# Nanobody substitutions against an HK97 gp10 family phage protein

The target, an HK97 gp10 family phage protein from Pseudomonadota (possibly one domain of it): MTNAIEQAVEAKRAFGKTVCQRISENIAKLGFSVQTGITLPDFEAAEFSLVTDPYSQSQDLVGYWYNTGKQRIGQIKFHGDGSFYAEYDVVQPHPSKKQFFVEAINAWGQQDNIKTEAKLLDIPQ

The starting binder, a 115-residue nanobody: QLQLVESGGGLVQAGGSMRLSCAASRNINIAERGWHRQAPGKQRELVAKIEYDRPSYADSVKGRFTISRDNTKNTVYLQMNSLKVEDTAVYYCAAWRSLREELYWGQGTQVTVSS

Predicted structure:
Amino acid sequence: MTNAIEQAVEAKRAFGKTVCQRISENIAKLGFSVQTGITLPDFEAAEFSLVTDPYSQSQDLVGYWYNTGKQRIGQIKFHGDGSFYAEYDVVQPHPSKKQFFVEAINAWGQQDNIKTEAKLLDIPQ
Amino acid sequence: QLQLVESGGGLVQAGGSMRLSCAASRNINIAERGWHRQAPGKQRELVAKIEYDRPSYADSVKGRFTISRDNTKNTVYLQMNSLKVEDTAVYYCAAWRSLREELYWGQGTQVTVSS
């Protein structure tokens, strides 16, 4: 049972680490760092499962990252057609622009074309 | 708060075409947008969804409907071609954000296909 998940994870490990590196680069570009308490996405720390999409019947490899309070802080999903998407929350005030935070760093695409998006947002009053 | 507003519904003859729009009230990162429909006496069903730029469709609409996304306008479209009477339903747009377990619905727009 777990062998199928382990095989799927091994097939995606190298690419998944590349995606995590791209997310980490975006976090750094916004001015966050590990010194500000951000846990960077570590592919090996994600909890993976195989999930069947009830509409397409596609079997996806889905990983989640959790904080110490067992809340989801990130997701990475690999589809059977070779596409992926990922989302990683940076939920804390900006270290130098105290009225801002990043809601999420997003990544999506294919192995040879990773797209990313990130924005600084006002902290809700 | 995020609001979704559908437009473009109405009456159309079988074999015709119609385009639905769903505008979001603000620009936030939402990975998954979609369209559902509910015919009288039926359960609401997914019609099409788009995960960033990756669409997928229910079998009943494949080849006839196309979902697309314009992030500069925070808007998702459903192009419906070769419409059939059985496509008659209230169409709802949706936005899903799995990390925050947030699901947003529009108020719906009626599509009526006459023979």

The site lay mostly on target strands, where aromatic Tyr85 and Trp108 sat among charged residues such as Lys77, Glu87 and Lys115. Target loops added Tyr55, Arg72 and Asp81. The nanobody met this surface mainly through its CDR2 and CDR3 loops.

All structures were computed, and every statement about binding is a prediction from a modeled interface, not a measurement. Numbering is sequential along each chain and follows no antibody scheme. Each variant was built from, and compared with, the best binder so far, called the incumbent.

## CDR2 and CDR3 across the strands

The variant p.Asn29Asp + p.Arg54Ser + p.Arg97Gly was predicted to be harmful and was dropped. In CDR2, Ser54 lost arginine's contacts with target His79, Asp81 and Ser83, while in CDR3, Gly97 gave up salt bridges to target Glu87 and Glu103. Asp29 in CDR1 hydrogen-bonded to target Asn106 but brought negative charge near target Glu87. The pose shifted, and poorer charge pairing was a likely cost.

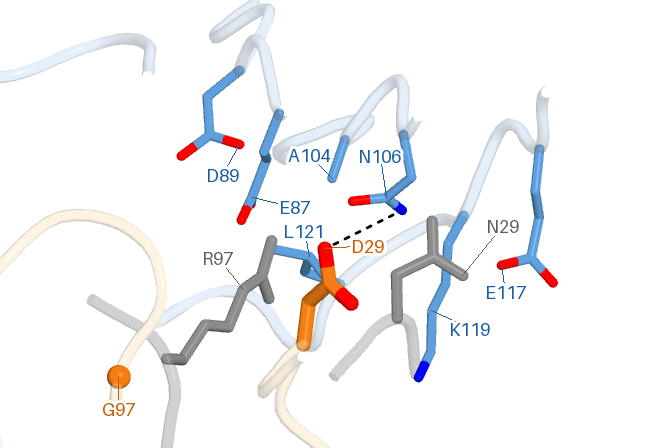
The substitutions p.Asn29Asp + p.Arg97Gly near target Glu87 and Asn106, with old side chains gray, new ones orange and target residues blue. Only one of the repeated predictions is pictured each time, with dashes for its possible hydrogen bonds; a bond that most other predictions lack is treated as absent in the text.

Next, p.Tyr52Lys + p.Leu99Ile was predicted to be beneficial and became the incumbent. Lys52 in CDR2 still rested against target Tyr85 and Trp108 and added a salt bridge to target Glu117, as lysine's long, charge-tipped chain allows. Ile99 in CDR3 kept leucine's packing except against target Arg72. The new bridge may have helped, though neither substitution was tested alone.

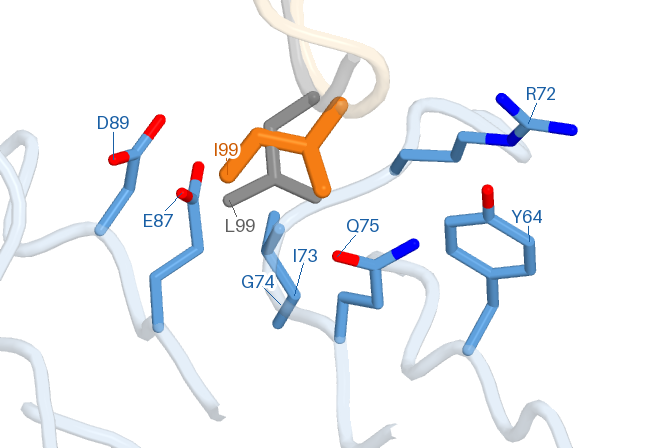
The substitution p.Leu99Ile beside target Arg72, Ile73, Gly74 and Gln75.

With p.Asp53Glu + p.Ser56His + p.Glu101Asp, the predicted effect was helpful, and all three were carried forward. In CDR2, the longer Glu53 kept the salt bridge to target Lys115 and added a hydrogen bond to target Trp108, while His56 settled against target Tyr55 and Ser56. Binder position 101 only grazed target Arg72 before and after. The added CDR2 contacts were a plausible cause, although the pose also moved.

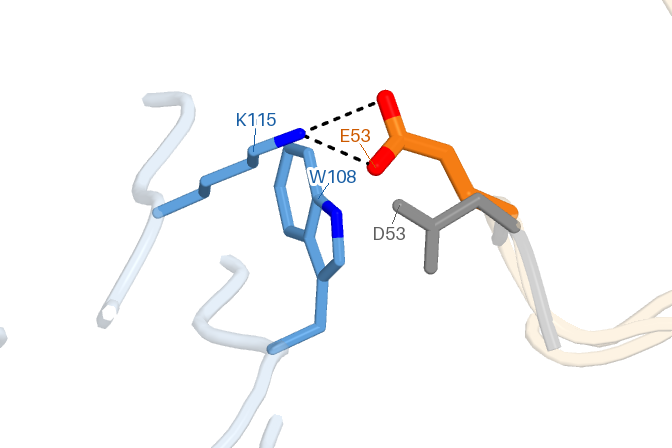
The substitution p.Asp53Glu with target Trp108 and Lys115.

## CDR2 at target Lys77, His79 and Asp81

The pair p.Glu51Arg + p.Arg54Phe was predicted to be strongly deleterious. Binder Glu51 had formed a salt bridge with target Lys77, whereas Arg51 confronted it with a like charge. Binder Phe54 lay against target Ser83, Trp108 and Gly109 in a shifted pose, but its ring could not replace arginine's hydrogen bonds or bridge to target Asp81. The incumbent stayed.

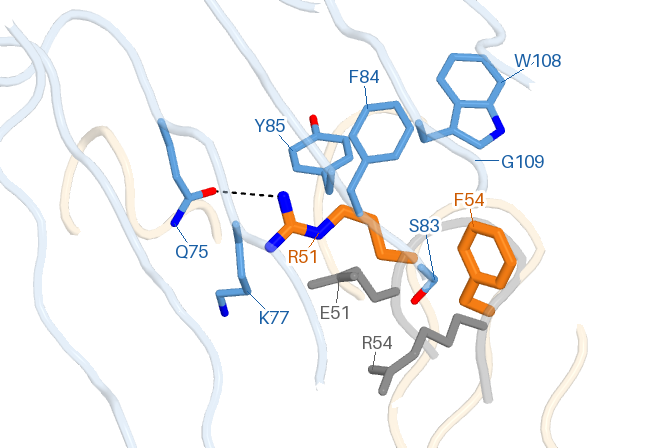
The substitutions p.Glu51Arg + p.Arg54Phe among target Lys77, Ser83, Tyr85 and Trp108.

For p.Ala31Val + p.Arg54His, the predicted effect was very harmful, and neither was kept. Val31 in CDR1 touched target Tyr85, as alanine had. Binder His54 hydrogen-bonded to target Asp81 and Ser83, but lost the salt bridge and the contact with target His79. Histidine is shorter and mostly uncharged, so hydrogen bonds alone may have been insufficient here.

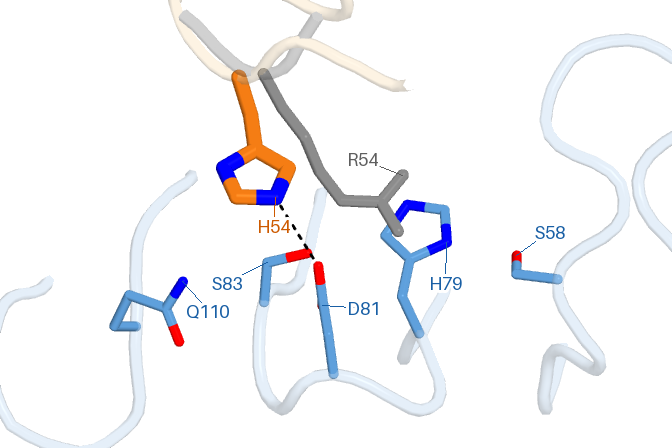
The substitution p.Arg54His near target His79, Asp81 and Ser83.

## CDR3 at target Arg72, with CDR1 and CDR2

The combination p.Lys52Tyr + p.Ile99Leu + p.Leu103Phe was predicted to be neutral, leaving the incumbent in place. Binder Tyr52 exchanged the salt bridge to target Glu117 for a hydrogen bond. Binder Leu99 spread onto target Tyr64, Arg72 and Ile73, while binder position 103 made no lasting contact either way. Broader packing did not by itself ensure a predicted gain.

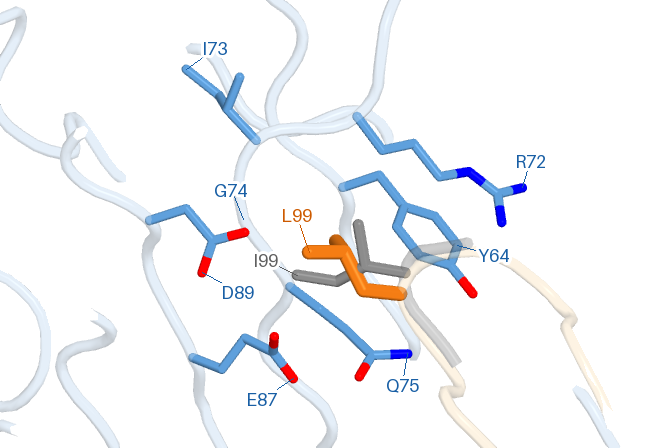
The substitution p.Ile99Leu beside target Tyr64, Arg72 and Ile73.

Introducing p.Arg26Gln + p.Asn29Arg + p.Glu53Trp was predicted to be severely deleterious, and the variant was set aside. In CDR1, position 26 stayed off the target and Arg29 gained a salt bridge to target Glu87. Binder Trp53 leaned on target Trp108 and Gly109 but surrendered the bridge to target Lys115. Binder Lys49 also lost its bridge to target Asp53, and these losses may have outweighed the gains.

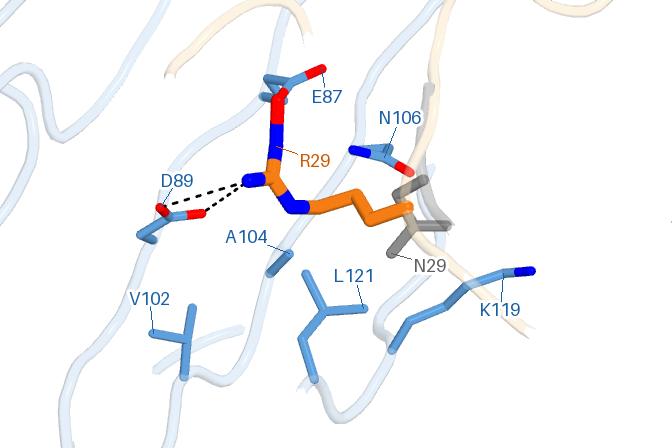
The substitution p.Asn29Arg with target Glu87, Ala104 and Leu121.

The variant p.Arg26His + p.Arg54Asn + p.Ile99Leu was predicted to be harmful and was not kept. Binder His26 did not engage the target, and binder Leu99 gained target Arg72 and Ile73 while losing Gln75. The likelier liability was binder Asn54, whose short, neutral side chain no longer held target His79 or Asp81.

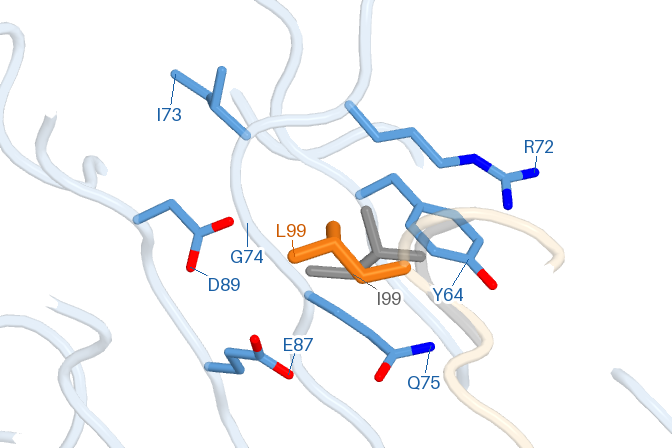
The substitution p.Ile99Leu near target Arg72, Ile73, Gly74 and Glu87.

Together, p.Arg26Thr + p.Glu53Leu + p.Ile99Glu were predicted to be highly deleterious and were discarded. The binder could not be placed reliably, so no new contacts could explain the result. In the incumbent, Glu53 had paired with target Lys115 and Ile99 had lain against target Glu87. Removing the first charge and adding an acid beside another were both plausible costs.

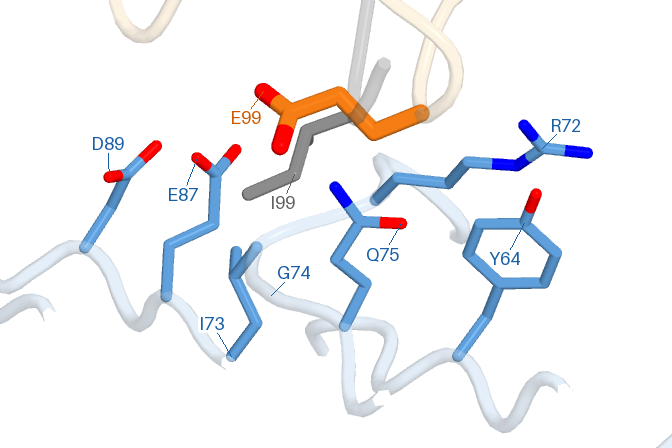
The substitution p.Ile99Glu, shown with target Gly74, Gln75 and Glu87.

## CDR2 at target Ser83, with the flanking loops

The set p.Ile30Leu + p.Arg54Ser + p.Asp101Asn was predicted to be deleterious, so the incumbent remained. Binder positions 30 and 101 had little contact before or after. Binder Ser54 merely brushed target Trp108, and losing arginine's hold on target His79, Asp81 and Ser83 probably mattered most.

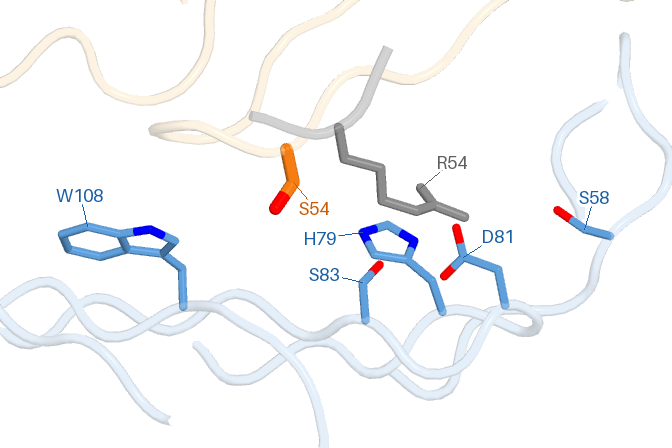
The substitution p.Arg54Ser with target His79, Asp81, Ser83 and Trp108.

For p.Asn27Ser + p.Arg54Gln + p.Arg100Asn, a harmful effect was predicted, and none was retained. Binder position 27 stayed peripheral. In a shifted pose, binder Gln54 hydrogen-bonded to the backbone of target Phe84 and Gly109. This apparently did not repay the salt bridges to target Asp81 and Asp89, lost with binder Arg54 and Arg100 respectively.

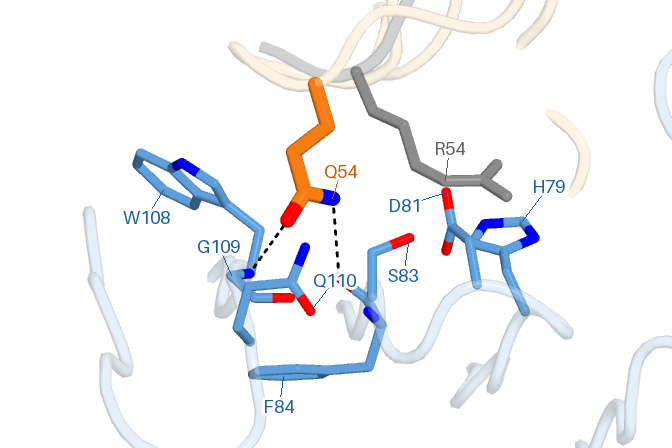
The substitution p.Arg54Gln near target Asp81, Phe84 and Gly109.

## Around target Tyr64, Asn106 and Glu117

The variant p.Arg33Met + p.Lys52Tyr + p.Ile99Leu was predicted to be beneficial and replaced the incumbent. Binder Tyr52 again traded the salt bridge to target Glu117 for a hydrogen bond, and Leu99 reached target Tyr64, Arg72 and Ile73. Binder Ser98 gained a hydrogen bond to target Glu87. The same two reversions had been predicted neutral alongside p.Leu103Phe, so Met33 in CDR1 may have contributed. Any such effect was probably indirect, since that position had no stable target contact.

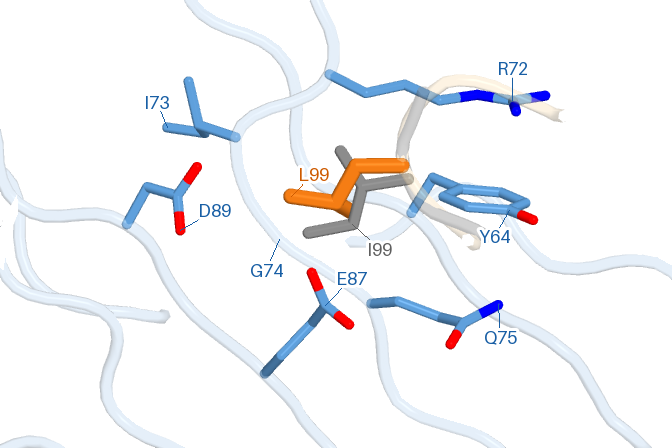
The substitution p.Ile99Leu among target Tyr64, Arg72, Ile73 and Gln75.

The pair p.Tyr52Phe + p.Asp101Asn was predicted to be harmless but no improvement, and was not adopted. Binder Phe52 kept its packing against target Tyr85, Asn106 and Trp108 without tyrosine's hydrogen bonds, while binder Asn101 lost the salt bridge that aspartate had by now formed with target Arg72. These polar contacts appeared dispensable.

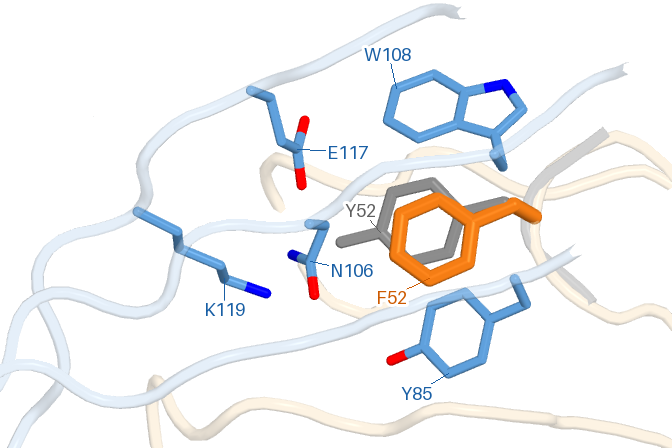
The substitution p.Tyr52Phe with target Tyr85, Asn106, Trp108 and Glu117.

## CDR1 at the target's C-terminal end, with CDR2

Combining p.Asn27Trp + p.Glu51Tyr + p.Arg54Asn was predicted to be strongly harmful, and the incumbent stood. Binder Trp27 added packing against target Lys119 and backbone hydrogen bonds to target Asp122. However, binder Tyr51 and Asn54 forfeited the salt bridges to target Lys77 and Asp81, probably a greater loss than peripheral contacts could offset.

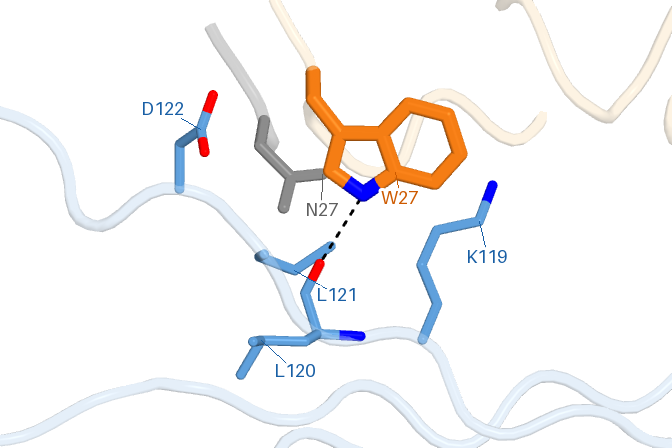
The substitution p.Asn27Trp beside target Lys119, Leu120 and Asp122.

With p.Ile28Phe + p.Ala31Gly + p.Glu51Gly, the predicted effect was deleterious, and the variant was dropped. Binder Phe28 reached target Pro124, where isoleucine had only skimmed nearby residues. Lacking side chains, both glycines gave up packing against target Tyr85, and Gly51 also released target Lys77 and His79, which likely outweighed the gain.

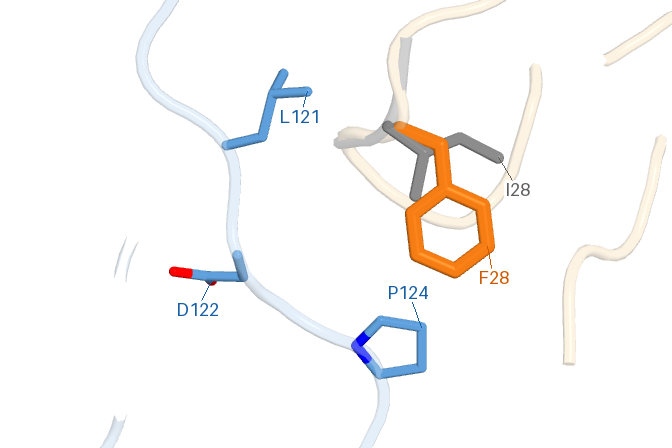
The substitution p.Ile28Phe near target Leu121, Asp122 and Pro124.

## CDR3 at target Arg72 and Gln75, with CDR2

The variant p.Glu53Val + p.Leu99Asp + p.Asp101Trp was predicted to be severely harmful and was discarded. Binder Val53 and Trp101 lost the salt bridges to target Lys115 and Arg72 respectively. Of leucine's broad footprint, binder Asp99 retained only target Arg72, suggesting that a short acid suited this patch poorly.

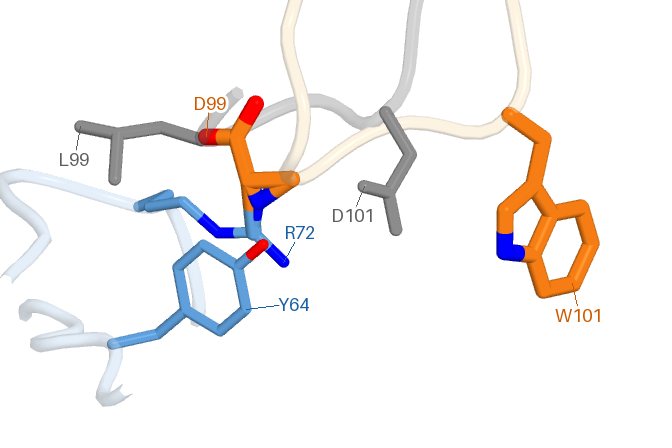
The substitutions p.Leu99Asp + p.Asp101Trp with target Tyr64 and Arg72, the old binder overlaid on the new pose.

For p.Asn27Leu + p.Tyr52Lys + p.Ser98Tyr, the predicted effect was neutral, and the incumbent stayed. Binder position 27 moved its hydrogen bonding from target Leu120 to Asp122. Binder Lys52 regained the bridge to target Glu117 but approached the like-charged target Lys119. Binder Tyr98 traded hydrogen bonds to target Gln75 and Glu87 for packing and a bond to target Lys77, while binder Asp101 lost its salt bridge. Gains and losses seemed to cancel.

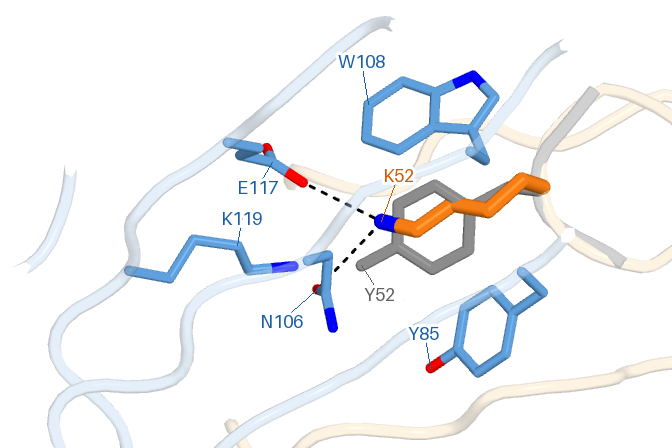
The substitution p.Tyr52Lys among target Tyr85, Trp108, Glu117 and Lys119.

## The whole interface

The best design overall: QLQLVESGGGLVQAGGSMRLSCAASRNINIAEMGWHRQAPGKQRELVAKIEYERPHYADSVKGRFTISRDNTKNTVYLQMNSLKVEDTAVYYCAAWRSLRDELYWGQGTQVTVSS

It differed from the start by p.Arg33Met + p.Asp53Glu + p.Ser56His + p.Glu101Asp and was predicted to bind far better, with a confidently modeled interface.

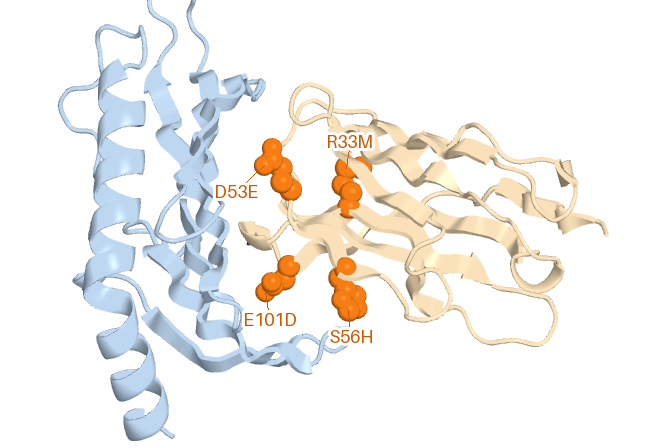
The final complex, with the target pale blue, the binder pale orange and side chains differing from the start as orange spheres.

Although substitutions always came in groups, the predictions consistently favored a charge-matched CDR2: Glu51 for target Lys77, Glu53 for target Lys115 and Trp108, and Arg54 for target His79, Asp81 and Ser83. Binder His56 against target Tyr55 accompanied a predicted gain. Binder position 52 accepted tyrosine, phenylalanine or lysine, each able to lie across target Tyr85 and Trp108, while position 99 favored leucine or isoleucine.

The predictions disfavored an acid at binder position 99 and any loss or reversal of charge at 51, 53 or 54. Extra contacts at the rim never made up for those changes.